# Substitutions in a minibinder against an anti-sigma factor antagonist

The target is an anti-sigma factor antagonist from Deferribacterales.

Target sequence: MWEYKNEGGITTVITPPKSINYDTLEDFRKLVRELAESGCVKAVINMNRTIYIDSSGLGTLVKAAADLRHSGGDLRLAAVSPGITDILRITSLHKVLKVYKDTESALKSYG

Starting binder: MSLQEIVIKYLEKFLGSDDPEEQKEILKDMIKELKENPDIDDEKVKITLKIYEGILKEFEEDQ

Here is the predicted structure of the unmutated complex.
């Protein structure tokens, strides 16, 4: 289950489930669309409970980042596990998705 | 050209673009070059290709 909380203004913290996979991605896509339409275009994905992500999940995160960037915002990751960090580095996705130690750091990055 | 050098070259173009259709074409070009890589049997190349094919699919389904 994807949980989310508005953190004031146009910033939202989204918390994915333990495994990010095909079954729950449509709910996330709908959430991103709603955020973009309402002007809440600065997102933080709190990955602190996520231990697995497949290629569909990564693709959806990159597409969401691109969509929010097109709307003047961004999508930034926080508390990414070492295993997922290795995947981001191997594929160079760490250059596409900004990663922060924790939610507080990611929120501060928005200024 | 190494895996990282190929991917970073295309990602710089991708990040510099604000046009989703251009971004889609950049991803297609990266994937083509990755499929032609002499080290295609290497696990890191295979993982990278699979992930960027997944990313391209997300851009293609935005119709």
């Amino acid at each position: 289950m994807w949980e989310y909380k508005n953190e004031g203004g146009i910033t939202t913290v989204i918390t994915p489930p333990k495994s990010i996979n095909y079954d729950t991605l449509e709910d996330f896509r709908k959430l991103v669309r709603e955020l973009a339409e309402s002007g809440c275009v600065k997102a933080v994905i709190n990955m602190n409970r996520t231990i697995y992500i497949d290629s569909s999940g990564l693709g959806t995160l990159v597409k969401a980042a691109a969509d929010l960037r097109h709307s003047g915002g961004d999508l930034r990751l926080a508390a990414v596990s070492p295993g997922i960090t290795d995947i981001l580095r191997i594929t160079s996705l760490h250059k596409v998705l900004k990663v922060y130690k924790d939610t507080e750091s990611a929120l501060k990055s928005y200024g | 050209m190494s895996l990282q050098e190929i991917v970073i070259k295309y990602l710089e173009k991708f990040l510099g673009s604000d046009d989703p259709e251009e971004q889609k074409e950049i991803l297609k070009d990266m994937i083509k070059e990755l499929k032609e890589n002499p080290d295609i049997d290497d696990e890191k190349v295979k993982i990278t290709l699979k992930i960027y094919e997944g990313i391209l699919k997300e851009f293609e389904e935005d119709q």

Every structure and binding outcome here is predicted from a model, not measured.

## Variant 1: L11I + Q23F + K50Y + E58D

L11I + Q23F + K50Y + E58D is predicted to weaken binding greatly, so the starting design remains the parent, the best design so far. In binder helix 3, D58 keeps glutamate's salt bridge to target R29 and hydrogen bond to T60, but the shorter side chain stops packing against G59, T60 and K63. Binder I51, I55 and F59 also lose some packing. This loosening may outweigh the new contacts of I11 with target K95 and F23 with target A66.

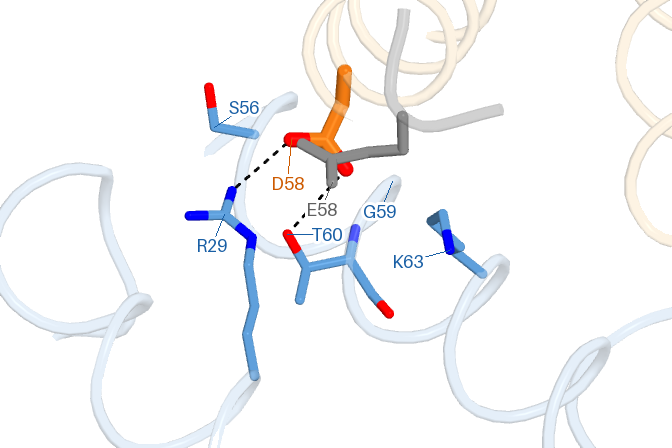
E58D beside target R29, G59, T60 and K63, with the old side chain gray, the new one orange and target residues blue. Dashes in these pictures mark polar contacts in a single prediction; only those that persist from model to model count as bonds in the text.

## Variant 2: K50H + I55V + E58A

K50H + I55V + E58A is expected to help and becomes the parent. Where lysine only grazed target S55, H50 packs against it and forms a hydrogen bond. V55 holds target G59 and V62 but loses L93, while A58 retains only target G59. The salt bridge from position 58 thus appears dispensable, and alanine may suit the surface over a glycine, though no substitution can be credited alone.

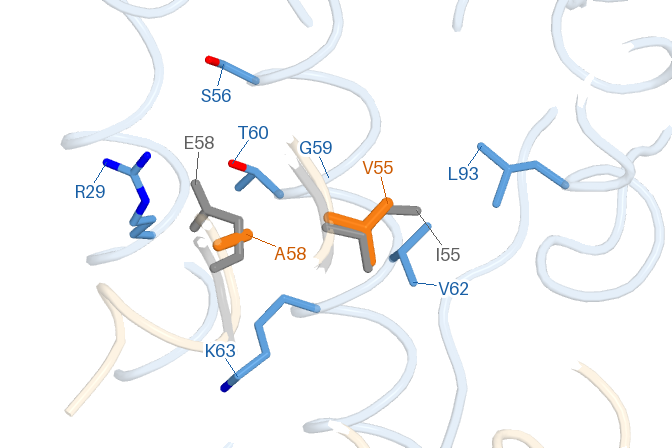
E58A and I55V beside target R29, G59, V62 and L93.

## Variant 3: L15H + I51F + F59Y

L15H + I51F + F59Y is predicted to be neutral, and the parent stays. F51 keeps isoleucine's contacts with target S55, L58 and T91 and adds D54 and I87. H15 gains a hydrogen bond to the backbone of target K95. However, Y59 loses target A66 and binder F14 leaves target V62, so gains and losses may cancel.

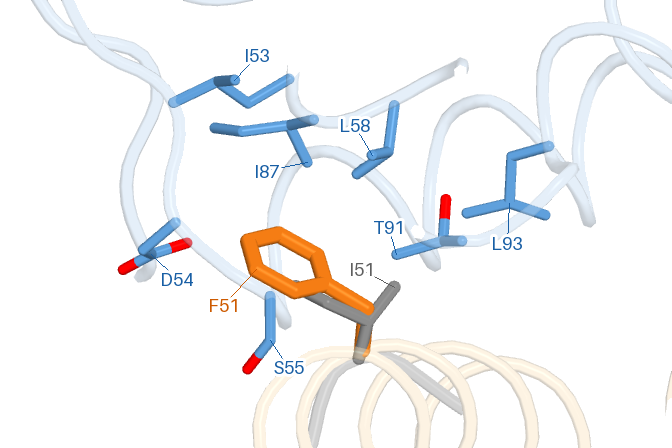
I51F among target D54, S55, L58, I87 and T91.

## Variant 4: L15F + I47M + A58M + D62N

L15F + I47M + A58M + D62N gives a poorer predicted binder and is dropped. In helix 1, F15 extends beyond leucine's contact with target V96 to V62, A65, A66 and R69, and both methionines add packing. Yet the binder shifts, losing the H50 hydrogen bond and K44's contact with target I90. The added bulk may displace it.

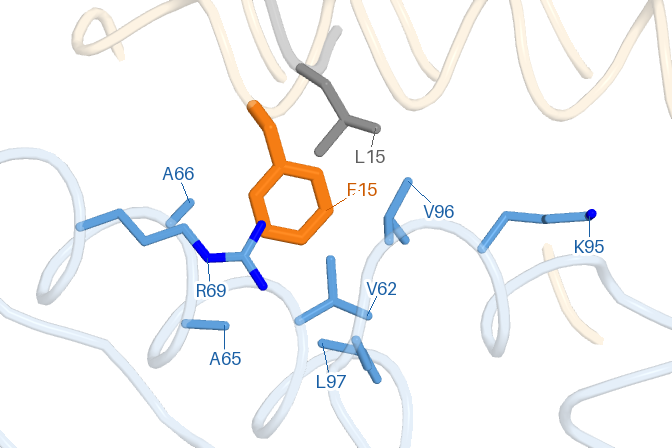
L15F near target V62, A65, A66, R69 and V96.

## Variant 5: H50M + A58L + D62I

H50M + A58L + D62I is expected to hurt badly and is discarded. M50 cannot replace histidine's hydrogen bond to target S55, and I62 gives up a salt bridge with target K63. L58 spreads from target G59 onto Y22, S56 and T60. The binder shifts again, suggesting that a large hydrophobic group fits poorly at 58.

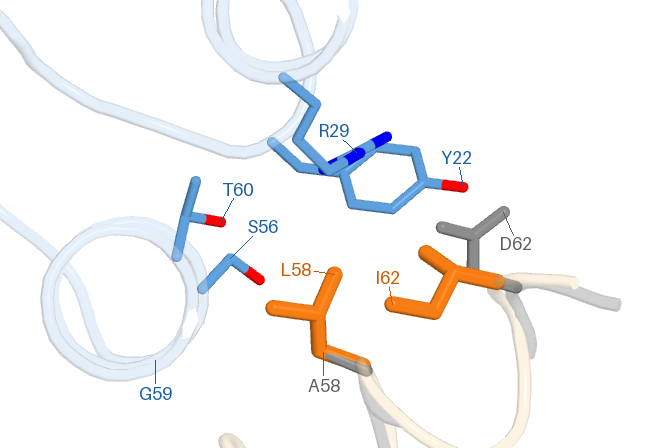
A58L and D62I near target Y22, R29, S56, G59 and T60, with the old binder overlaid on the new pose.

## Variant 6: D18T + T48I + D62A

With D18T + T48I + D62A, predicted binding hardly changes, and the parent stands. Loop residue 18 still hydrogen bonds to target H70, since it uses its backbone, and I48 sits more firmly on target T91. A62 loses the salt bridge with target K63 but also removes a negative charge near target D67, plausibly an even trade.

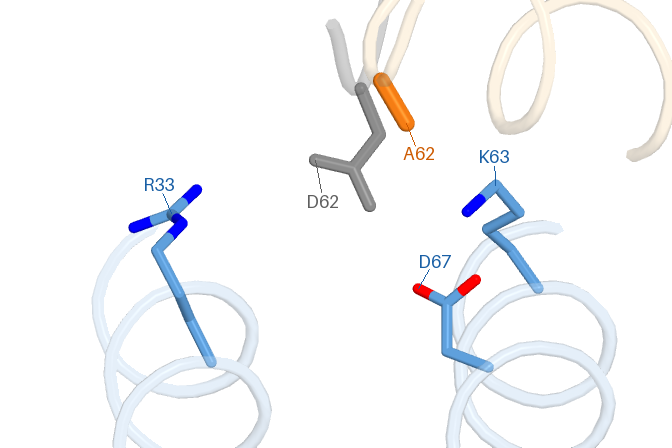
D62A beside target R33, K63 and D67.

## Variant 7: Q23F + I51V + Y52I + A58Y

Q23F + I51V + Y52I + A58Y is predicted to be strongly deleterious and is rejected. No reliable complex emerges, so only the parent's contacts offer clues. Isoleucine cannot reproduce Y52's hydrogen bond to the backbone of target T91, and Y58 may crowd target G59.

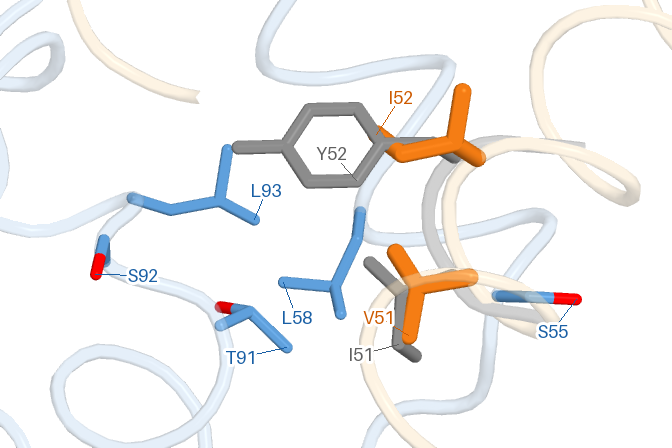
I51V and Y52I with target L58, T91 and L93.

## Variant 8: H50K + I51D + A58G + F59L

H50K + I51D + A58G + F59L yields a far poorer predicted binder and is not kept. Its placement on the target is uncertain. In the parent, I51 lies against target L58 and T91, where burying a charge would probably be costly. Glycine at 58 may also destabilize helix 3.

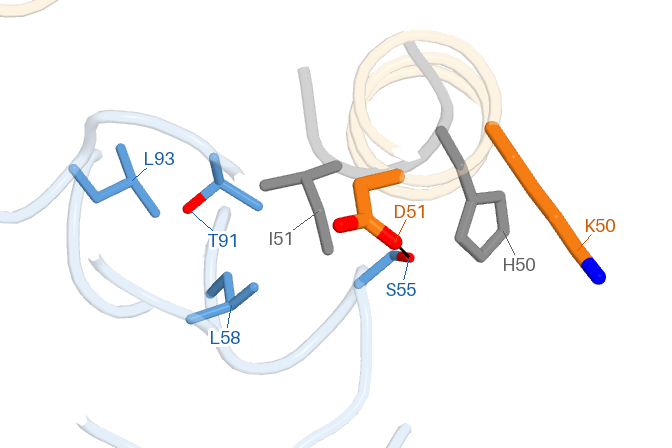
I51D and H50K with target S55, L58 and T91.

## Variant 9: I47L + I51S + F59N

I47L + I51S + F59N is predicted to weaken binding sharply, leaving the parent in place. L47 gains packing on target I90 and T91, but the small, polar S51 scarcely reaches isoleucine's former partners. N59 loses target A66, and binder Y52 stops packing against target T91. Lost hydrophobic contact along helix 3 is a likely cause.

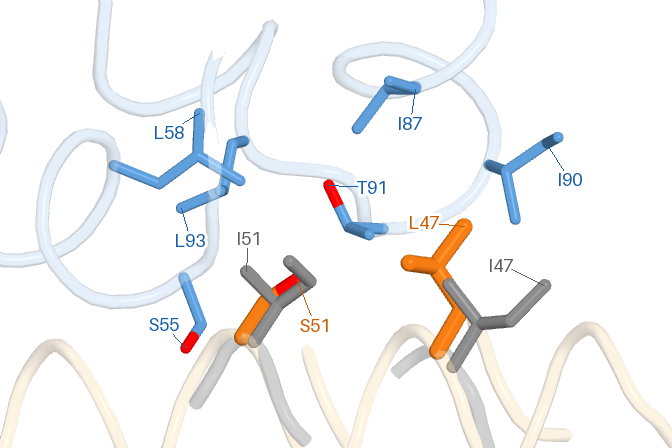
I51S and I47L near target S55, L58, I90 and T91.

## Variant 10: Y52H + V55F + F59D

Y52H + V55F + F59D is expected to hurt severely and is set aside. The binder cannot be placed with confidence. F55 may be too large for valine's site on target G59 and V62, H52 may fall short of the target T91 backbone, and D59 removes the ring that covered target K63 and A66.

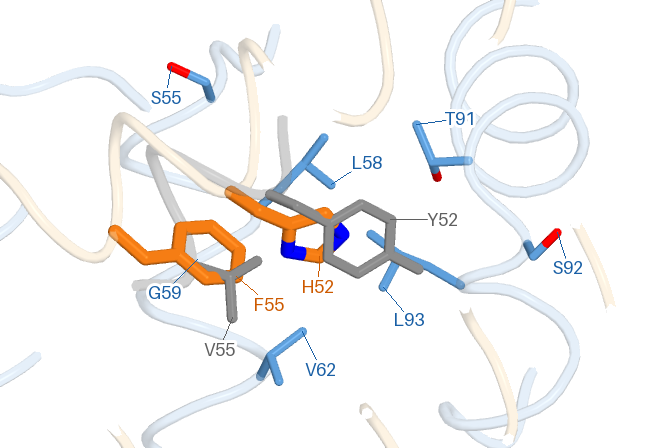
V55F and Y52H with target G59, V62, T91 and L93.

## Variant 11: Q4K + I51V + K57Q + D62G

Q4K + I51V + K57Q + D62G is predicted to strengthen binding, and all four carry forward in the new parent. V51 trades target S55 for the more hydrophobic L93 while keeping L58 and T91. G62 sheds both the salt bridge to target K63 and the repulsion from D67. Binder positions 4 and 57 make little or no contact before or after. The credit cannot be divided, but valine at 51 is evidently tolerated, which points to the other substitutions in variant 7.

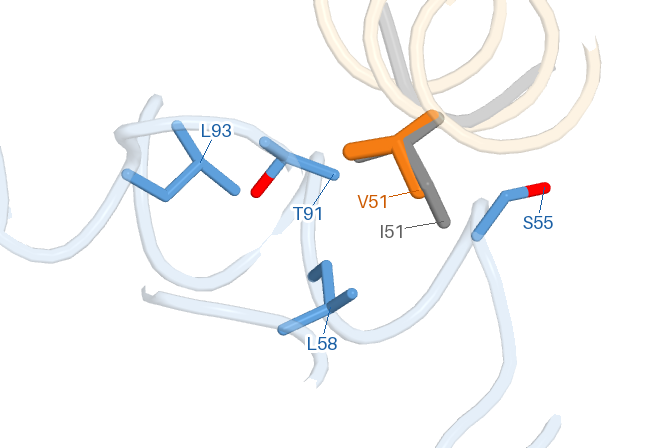
I51V among target S55, L58, T91 and L93.

## Variant 12: V7H + D18E + G54Y

V7H + D18E + G54Y is predicted to be deleterious and is dropped. Replacing residues that only brushed the target, H7 hydrogen bonds to target S92 and Y54 rests on target S55 and S56. These gains may come at the expense of better contacts: H50 loses its hydrogen bond, binder I8 leaves target K95, and V51 leaves target L93.

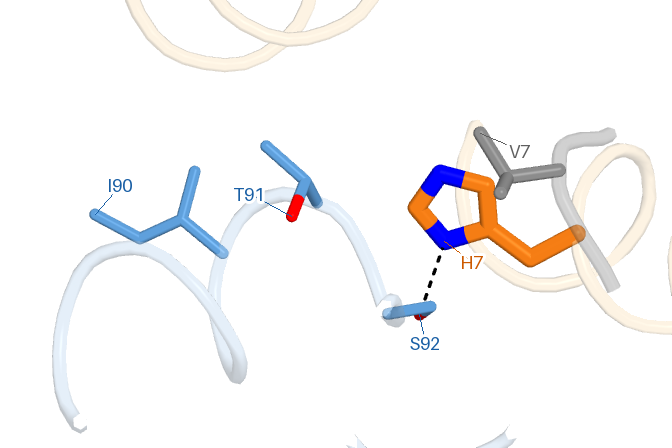
V7H beside target I90, T91 and S92.

## Variant 13: F14L + Q23R + Q57M

F14L + Q23R + Q57M makes a poorer predicted binder, so the parent is retained. R23 gains a salt bridge with target D67, but L14 loses phenylalanine's hold on target V62, and binder I8 and V51 lose packing again. A new ion pair, which must compete with water, may not repay those losses.

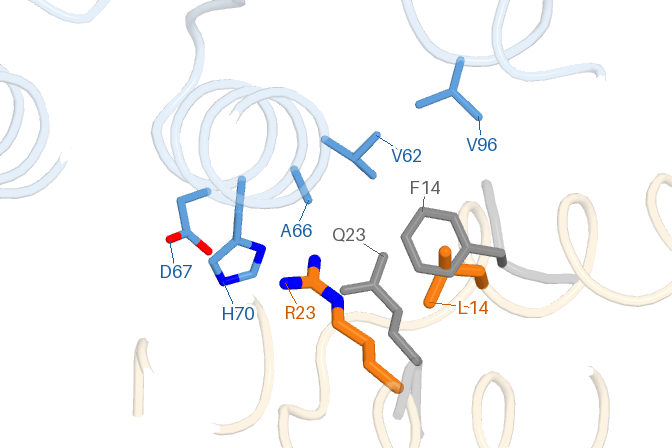
Q23R and F14L near target V62, A66 and D67.

## Variant 14: L11T + K44H + T48A

The predicted effect of L11T + K44H + T48A is neutral, and none is adopted. T11 preserves contact with target S92 and V96, as H44 does with target I90, while A48 withdraws from target T91. New packing by binder V7 and F14 may offset this and the losses at binder I8 and V51.

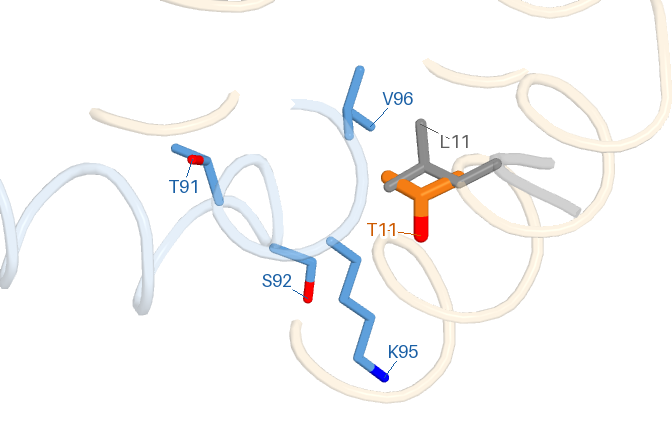
L11T beside target S92, K95 and V96.

## Variant 15: V7N + Y52Q + F59D

V7N + Y52Q + F59D is expected to hurt greatly and is rejected. No dependable binding geometry results. Binder V7 only skimmed the target, so the likelier cause is the removal of the aromatic rings from target T91 and L93 and from K63 and A66.

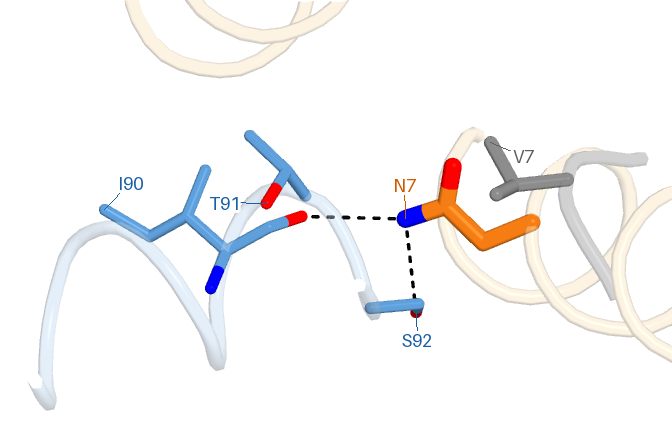
V7N with target I90, T91 and S92.

## Variant 16: L3Y + I8L + E43P

L3Y + I8L + E43P is predicted to be beneficial and is kept. Where leucine hardly reached target I90, Y3 hydrogen bonds to its backbone, and binder K4 now packs against the same residue. L8 maintains contact with target K95, and position 43 stays off the interface. Firmer anchoring of helix 1 is a plausible explanation, although L3Y is not tested alone.

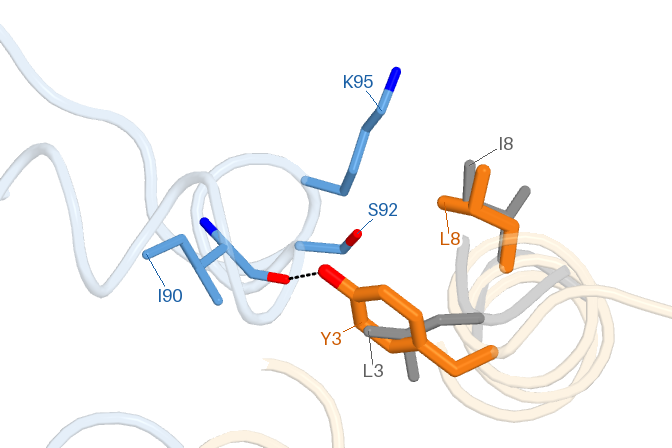
I8L and L3Y beside target I90, S92 and K95.

## The final design and what the target favors

Variant 16 is the best design overall and a far better predicted binder than the start. It carries L3Y + Q4K + I8L + E43P + K50H + I51V + I55V + K57Q + E58A + D62G.

Final binder: MSYKEIVLKYLEKFLGSDDPEEQKEILKDMIKELKENPDIDDPKVKITLHVYEGVLQAFEEGQ

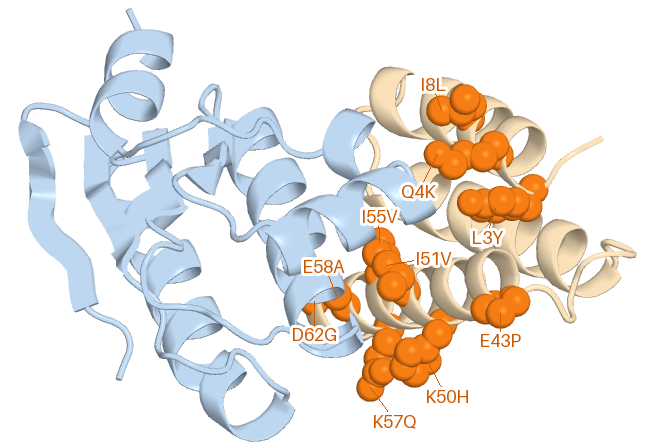
The final complex, with the target pale blue, the binder pale orange and side chains that differ from the start as orange spheres.

Because substitutions come in groups, each positional preference is an inference. The predictions favor a hydrophobic face on binder helix 3, with compact V51 on target L58, T91 and L93, V55 on target G59 and V62, and A58 over target G59. They also favor aromatic residues alongside: Y52, bonded to the backbone of target T91, and F59, against target K63 and A66. At the edges, H50 hydrogen bonds to target S55 and binder E61 pairs with target R29.

Binder helix 1 adds hydrogen bonds from Y3 and K4 to the target backbone at I90 and R89, and nonpolar packing from L8, L11, F14 and L15 across target S92, K95, V96 and V62.

The predictions disfavor designs with polar residues at binder position 51, bulky ones at 55 or 58, any tested replacement of Y52, or no aromatic ring at 59. The original salt bridges at 58 and 62 appear expendable, and extra contacts are not expected to help when they dislodge the central ones.